Biochemist: The target is a DUF1311 domain-containing protein from Gammaproteobacteria: MTAFGKTVNDNAICNLPSAMCKLEADLLAADKELNKTYQSILQKNASGGFDDSYVSKGEIRKTLIQSQRAWLLFWDENCKAYYTLNSGGAQRNEAKMECQIDMLQERIQYLKKVYL

The starting binder is a nanobody, numbered sequentially rather than by an antibody scheme: DVQLVESGGGLVQAGGSLRLSCAASGFTVSDAAMYWGRQAPGKGREWVSGIRPFGGRTAYASSVKGRFTISRDNAKNTLYLQMNNLKPEDTALYYCAKLLGLQSLADVDDDLAYWGQGTQVTVSS

Here is the predicted structure of the unmutated complex.
């Protein structure tokens, strides 16, 4: 299979200003790591990694999903709020992306600490 | 409230084309990671194609690459799937979804998305 058969090939050229292209790459990497961490927890639960708990596999899965949905909604709104505070020009968008990256990294660390 | 309404499905002969639409409300399509999925009778859900916010980068499942094109019209707040050279294997209920996260969640978890009800595509040989 060629590299041109994947989405990455269609997005090889970033059309944003240079500083924002770097932030977008960091943002995508953090988002990918969060999803990997989340999926690893689901897989650990399904394979019995929490079977010494007094709580069922079903309840562990349900509460993880609920917390992740709530966190993603908060993450989106929180960084929109930060964007609003940063009136003025191109740095407004960069500030929002920095907020998004920082929160993603904190969530990754929390999930690893609690579940893995 | 987020709503997604799919349309444009129908019966089509093999080799034919259809254009699916997903009218969105409650959010701006250019701000969201969105995708098309499908479910054939008796099979699990299959991710078909996704589009990221910012820049609009796209992704396709290998089974549809080169035949299907995802796009959006920000003025109409609508997501599209142009399906060309349709095959009987493409018969399925097609649905669009809005991810709660960014498009790098292309390893899609249905529990972290909003869904439409779907539109049926039937390809006869």
């Amino acid at each position: 299979m060629t590299a041109f058969g994947k989405t990455v090939n269609d997005n090889a050229i970033c059309n944003l200003p240079s500083a924002m292209c770097k932030l977008e790459a960091d943002l995508l990497a953090a988002d990918k790591e969060l999803n990997k961490t989340y999926q690893s927890i689901l897989q650990k639960n399904a394979s019995g990694g929490f079977d010494d708990s007094y709580v069922s596999k079903g309840e562990i899965r349900k509460t993880l999903i609920q917390s992740q949905r709530a966190w993603l909604l908060f993450w989106d709104e929180n960084c929109k709020a930060y964007y609003t505070l940063n009136s003025g020009g191109a740095q407004r968008n960069e500030a929002k992306m920095e907020c998004q990256i920082d929160m993603l990294q904190e969530r990754i660390q929390y999930l690893k600490k609690v579940y893995l | 409230d987020v709503q997604l309404v799919e349309s444009g499905g129908g019966l089509v002969q093999a080799g034919g084309s259809l254009r699916l639409s997903c009218a969105a409300s409650g959010f701006t399509v250019s701000d969201a990671a969105m995708y098309w999925g499908r479910q054939a009778p008796g099979k699990g859900r299959e991710w078909v194609s996704g589009i990221r916010p910012f820049g609009g980068r796209t992704a396709y499942a290998s089974s549809v690459k080169g035949r299907f094109t995802i796009s959006r019209d920000n003025a109409k707040n609508t997501l599209y799937l142009q399906m060309n050279n349709l095959k009987p294997e493409d018969t399925a209920l097609y649905y669009c979804a809005k991810l709660l996260g960014l498009q790098s969640l292309a390893d899609v978890d249905d529990d972290l998305a909003y869904w439409g009800q779907g539109t049926q595509v039937t390809v006869s040989s």

Structural biologist: All structures and outcomes here are computed predictions, and no binding has been measured.

Biochemist: The first trial is R52Y/L102F. Binder R52, in CDR2, rests against target L28, while L102, in CDR3, meets target L27, D31 and W75. Is predicted binding lower or higher afterward?

Structural biologist: Neither; essentially the same, so the starting design stays. Both rings keep those contacts, and F102 adds target Q100 and a backbone hydrogen bond to D31. Elsewhere, binder D107 gains a backbone hydrogen bond to target N35, but binder R57 loses its salt bridge to target E24. Gains and losses may cancel.

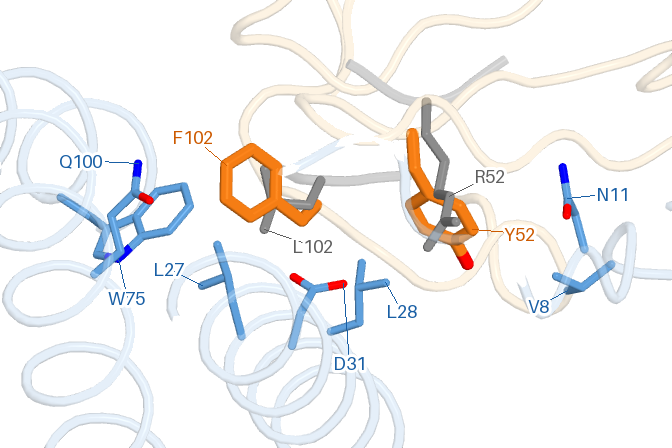
R52Y/L102F near target L27, L28, D31, W75 and Q100, with old side chains gray, new ones orange and target residues blue. The close-ups each come from a single predicted structure, whose polar contacts are dashed; the text follows the consensus of the predictions, so the two can differ.

Biochemist: In CDR3, binder L112 nestles against target Y38, Q68, R69 and L72, and binder Y114 grazes target R69 and L73. Is L112E/Y114A likely to strengthen binding?

Structural biologist: No, it probably weakens it, and the binder can no longer be placed reliably. Burying a charge against tyrosine and leucine may be costly, though losing the Y114 ring could also matter.

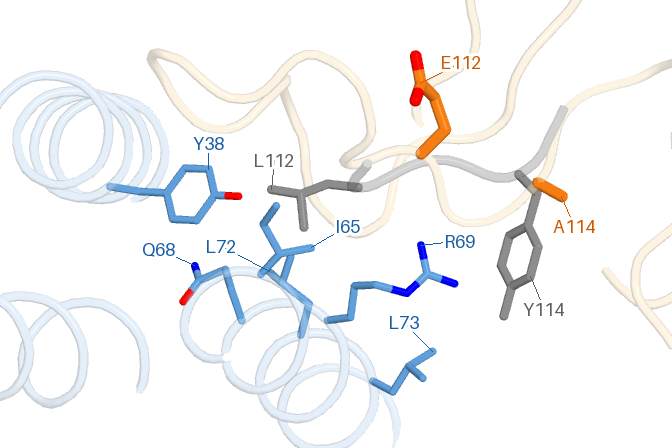
L112E/Y114A laid onto the earlier pose, near target Y38, Q68, R69, L72 and L73.

Biochemist: Binder L102 contacts target L27, D31 and W75, and its CDR3 neighbor L105 contacts target N35. Would L102F/L105F disrupt binding?

Structural biologist: No, predicted binding looks undisturbed, though the pair is not kept. The binder shifts, with F102 against target E24, L27 and L28, and F105 only brushing target V8. New contacts from binder F54, D107 and Y114 to target M97, N35 and L73, respectively, may compensate for those lost.

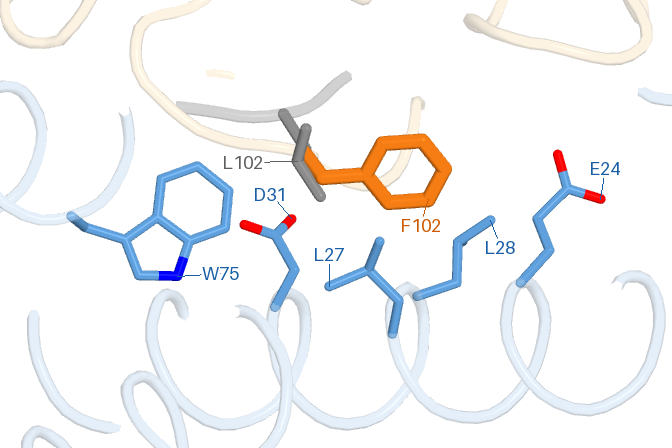
L102F with target E24, L27, L28, D31 and W75.

Biochemist: Binder G56, in CDR2, skims target N11, and L100, in CDR3, lies against target R69 and L72. Is binding lower or higher after G56S/L100E?

Structural biologist: Lower in the prediction, with no dependable arrangement of the complex. Glutamate might seem a good partner for target R69, but an arginine also has a hydrocarbon stem, which together with L72 may prefer leucine. Replacing the glycine could also strain CDR2.

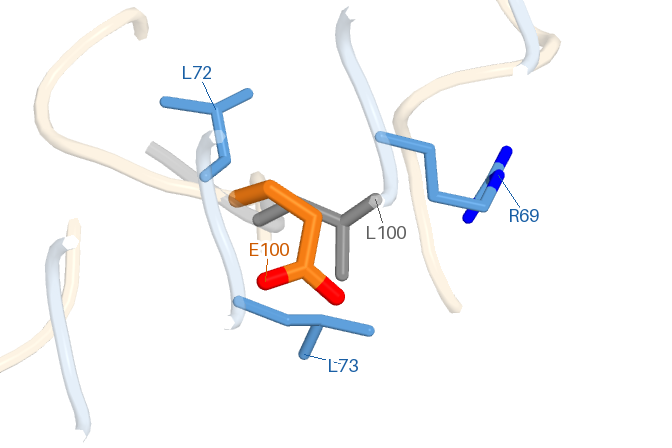
L100E with target R69, L72 and L73.

Biochemist: Binder S104, in CDR3, hydrogen-bonds to target D31, while binder L112 sits among target Y38, Q68, R69 and L72. Is S104D/L112D likely to strengthen binding?

Structural biologist: No, it probably weakens it, and the docking becomes uncertain. Binder D104 could repel target D31, while D112 puts a short, charged group where leucine supplied nonpolar bulk. Either could be responsible.

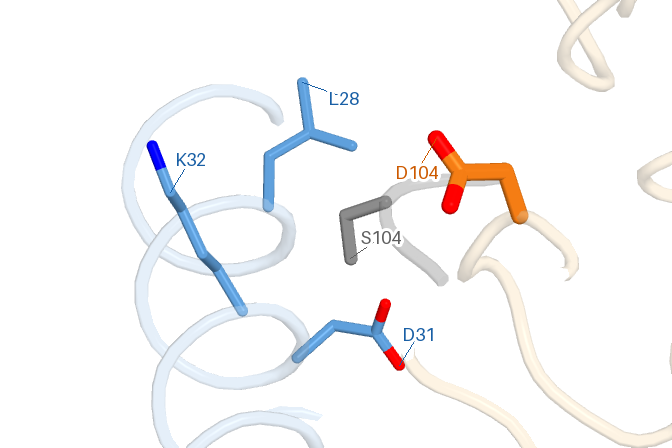
S104D laid onto the earlier pose, near target L28, D31 and K32.

Biochemist: S104G/L112N changes the same two binder residues, the partner of target D31 and the leucine beside target Y38 and L72. Would it disrupt binding?

Structural biologist: Yes, binding is predicted to suffer, and no trustworthy pose emerges. Neither substitution adds charge, so the likelier costs are the lost serine hydroxyl, a looser loop, or a polar amide in place of leucine.

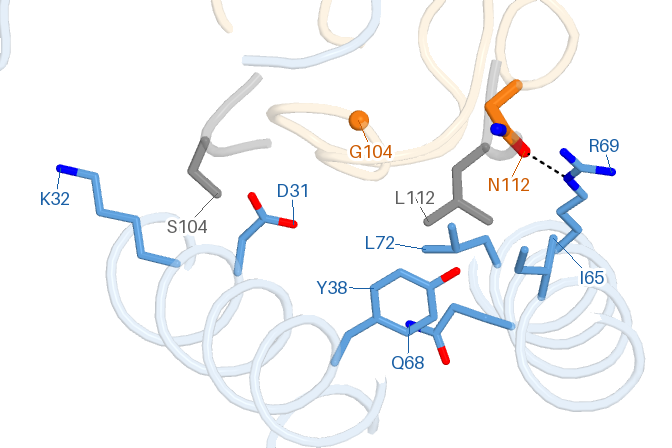
S104G/L112N with target D31, Y38, Q68, R69 and L72.

Biochemist: Binder R57, in CDR2, leans on target N11, hydrogen-bonds to its backbone and forms a salt bridge with target E24. G101, in CDR3, just reaches target L72. Is binding lower or higher after R57S/G101L?

Structural biologist: Lower, as modelled, with the binder's position unresolved. Serine lacks the reach and charge to replace arginine, which may explain it, but this trial cannot exclude crowding by L101.

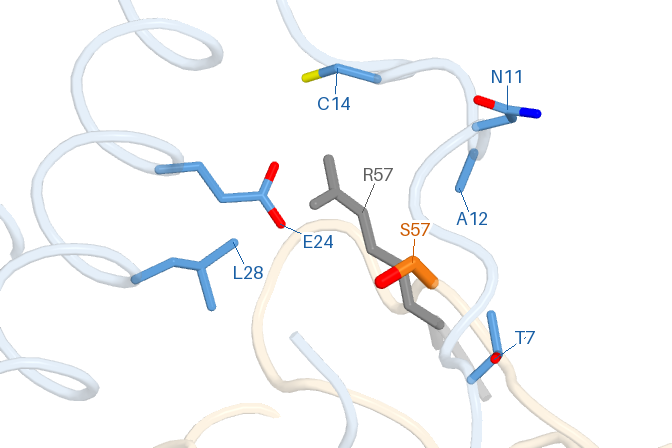
R57S with target N11, A12, E24 and L28.

Biochemist: Binder T58, in CDR2, lightly touches target D10 and N11, and binder L100 covers target R69 and L72. Is T58E/L100D likely to strengthen binding?

Structural biologist: No, it probably weakens it greatly, and the new contacts cannot be read with confidence. As with glutamate earlier, an acid at binder position 100 may forfeit nonpolar packing. E58 might also repel target D10.

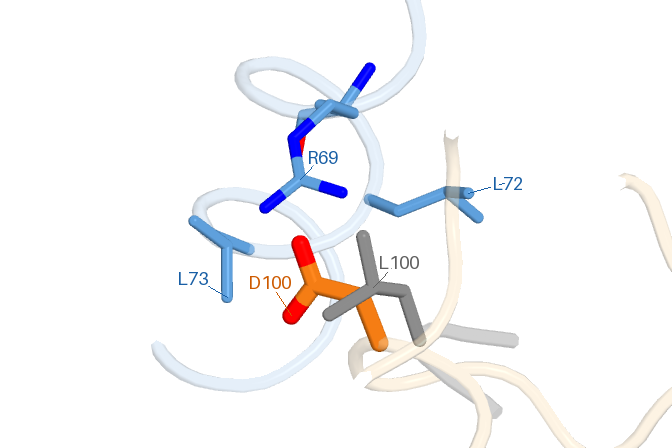
L100D laid onto the earlier pose, near target R69, L72 and L73.

Biochemist: Binder L100 and L112 share target R69 and L72 as partners. Would L100I/L112N disrupt binding?

Structural biologist: Yes, computed binding is weaker, without a settled pose. L112N also appears in an earlier weakened variant, making it the natural suspect. Isoleucine stays nonpolar but branches closer to the backbone, and whether it fits remains open.

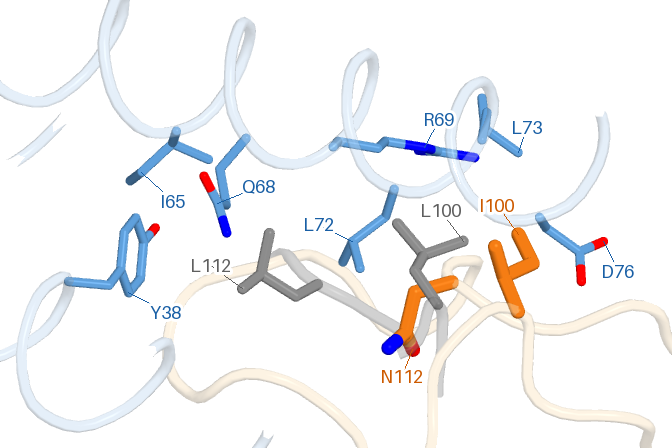
L100I/L112N with target Y38, Q68, R69, L72 and L73.

Biochemist: L100H/L112S replaces those same leucines over target R69 and L72. Is binding lower or higher afterward?

Structural biologist: Far lower in the prediction, with no convincing placement of the binder. Making both side chains polar plausibly removes much of the benefit of shielding this target helix from water.

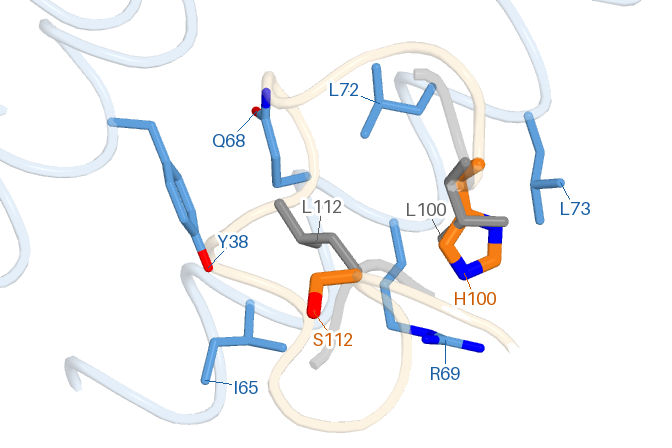
L100H/L112S laid onto the earlier pose, near target Y38, Q68, R69 and L72.

Biochemist: Binder D111, in CDR3, has a salt bridge to target R61, contact with I65 and a backbone hydrogen bond to R69. Binder R52 touches target L28. Is R52Y/D111N likely to strengthen binding?

Structural biologist: Yes, that is the prediction, and this becomes the best design so far. Y52 stays on target L28, and N111 keeps target I65 and R69 while losing the salt bridge. The binder shifts, bringing its V108 onto target F4. Tyrosine may suit a leucine partner better than arginine does, but R52Y brings no gain alongside L102F, so neither substitution can take sole credit.

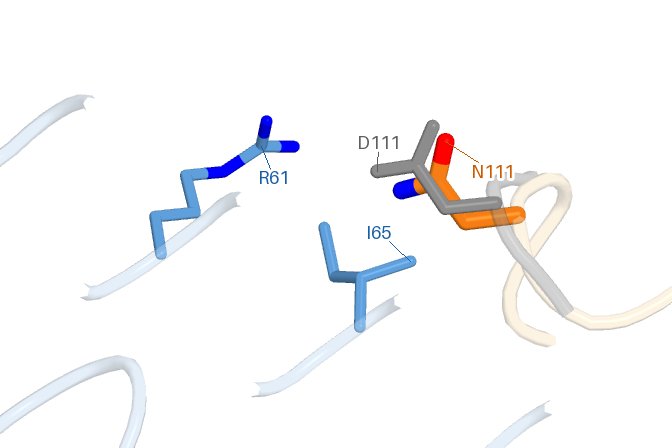
D111N with target R61 and I65.

Biochemist: In that design, binder Y52 meets target L28, and binder L112 still meets target Y38, Q68, R69 and L72. Would Y52F/L112T disrupt binding?

Structural biologist: Yes, modelled binding weakens. F52 keeps target L28, but T112 only grazes target R69 and L72. The pose moves, separating binder V108 from target F4 and giving binder D31 a salt bridge to target K96. The thinner packing suggests that threonine is too small and polar, although Y52F may contribute.

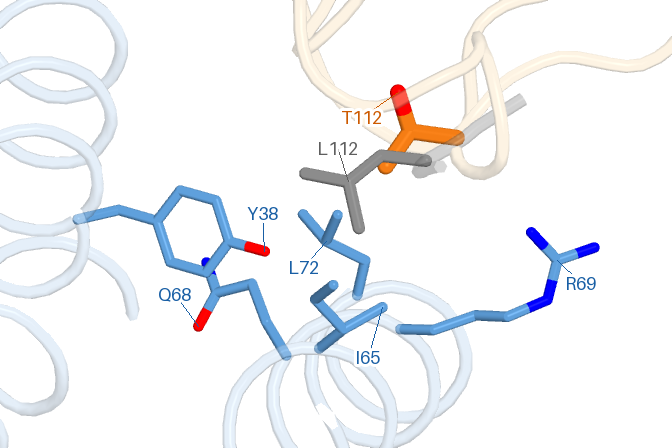
L112T with target Y38, I65, Q68, R69 and L72.

Biochemist: Binder S104 now makes a backbone hydrogen bond to target D31, and A113, also in CDR3, brushes target R69. Is binding lower or higher after S104I/A113V?

Structural biologist: Higher, by prediction, and both substitutions join the best design so far. Neither new residue holds a consistent contact with the target. Instead, binder T58 and Y60 form backbone-to-backbone hydrogen bonds with target N11 and N9, respectively, and framework K65 meets target N9, while binder V108 leaves target F4. The effect may be indirect, through loop shape; the local contacts do not explain it.

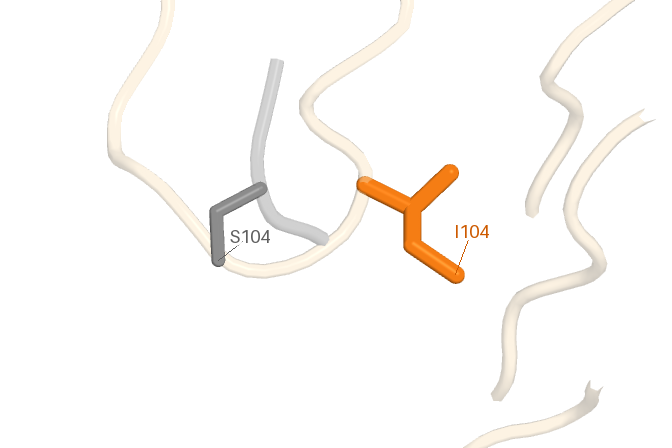
S104I with the old binder laid onto the new pose and no target residue close enough to draw.

Biochemist: Binder N111 touches target I65 and makes a backbone hydrogen bond to R69, while binder V113 has no regular partner. Is N111P/V113A likely to strengthen binding?

Structural biologist: No, it is probably neutral, and is not carried forward. P111 preserves both contacts, and A113 adds a backbone hydrogen bond to target R69. Binder D110 gains a hydrogen bond to target Q39, but binder W47 and D109 lose their packing against target F4 and Y38. Position 111 may be tolerant because its hydrogen bond uses the backbone.

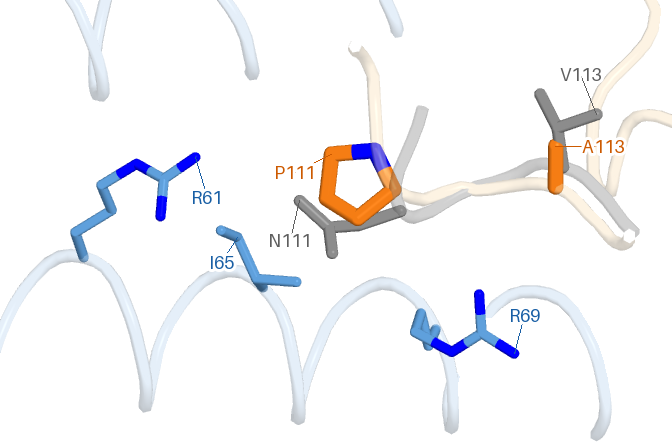
N111P/V113A with target R61, I65 and R69.

Biochemist: The binder's own D31, in CDR1, forms a salt bridge with target K96. Binder G101 skims target D31, L72 and W75. Would the binder substitutions D31E/G101L disrupt binding?

Structural biologist: No, computed binding looks undisturbed, and the best design so far stands. E31 keeps the bridge, and L101 fits against target D31, N35 and L72. That gain may be offset as binder W47 leaves target V8 and binder Y60 loses its bond to target N9. Tolerance of L101 here points toward R57S as the earlier problem, though the surrounding design differs.

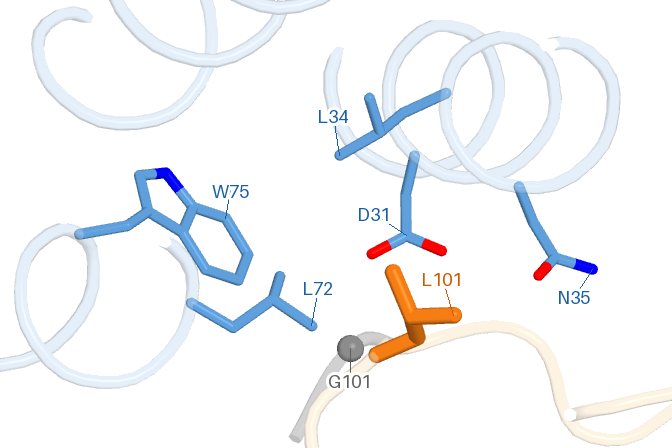
G101L with target D31, L34, N35, L72 and W75.

Biochemist: Binder P53, in CDR2, scarcely reaches target E24, and L99, in CDR3, has no persistent target contact. Is binding lower or higher after P53A/L99P?

Structural biologist: Higher, as predicted, so both are kept. Neither new residue steadily engages the target, but neighboring binder F54 gains contact with target E24. Proline restricts the backbone, so removing one may let CDR2 settle while adding one may stiffen CDR3. Their contributions cannot be separated.

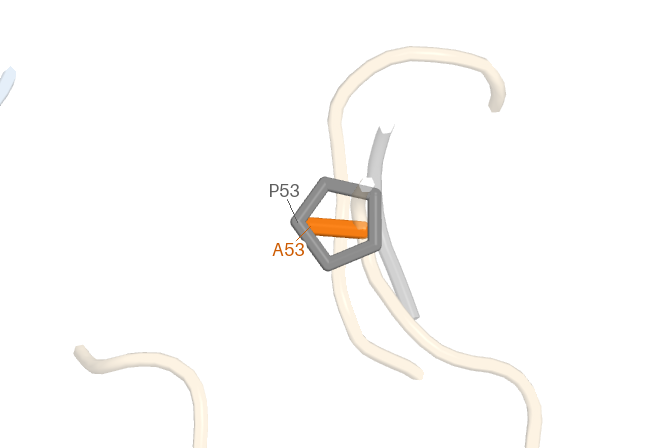
P53A, with no target residue close enough to draw.

Biochemist: Which design is best overall?

Structural biologist: The one carrying R52Y/P53A/L99P/S104I/D111N/A113V, which has a confidently modelled interface and is predicted to bind far better than the start: DVQLVESGGGLVQAGGSLRLSCAASGFTVSDAAMYWGRQAPGKGREWVSGIYAFGGRTAYASSVKGRFTISRDNAKNTLYLQMNNLKPEDTALYYCAKPLGLQILADVDDNLVYWGQGTQVTVSS

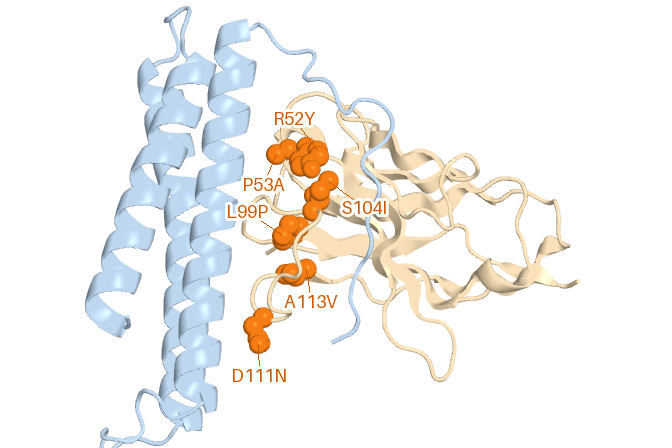
The whole final complex, with the target pale blue, the binder pale orange and side chains that differ from the start as orange spheres.

Biochemist: What does this target want from a binder?

Structural biologist: The predictions favor leucines at binder positions 100 and 112, covering the target helix around R69 and L72. A second patch, around target L27 and L28, takes binder Y52, F54 and L102, so aromatic or nonpolar bulk appears to suit it. Polar side chains complete the interface: binder R57 pairs with target E24, Q103 hydrogen-bonds to target D31, and D109 to target Y38. Framework W47 and K65 hold the target's N-terminal loop at F4 and N9.

Binder position 111 needs no charge, and substitutions without direct contacts can accompany gains, perhaps by shaping the loops. The predictions argue against acidic or other polar residues at 100 and 112, and more tentatively against shortening R57. Because every substitution comes paired with another, the firmest lesson is the most repeated one: keep L112.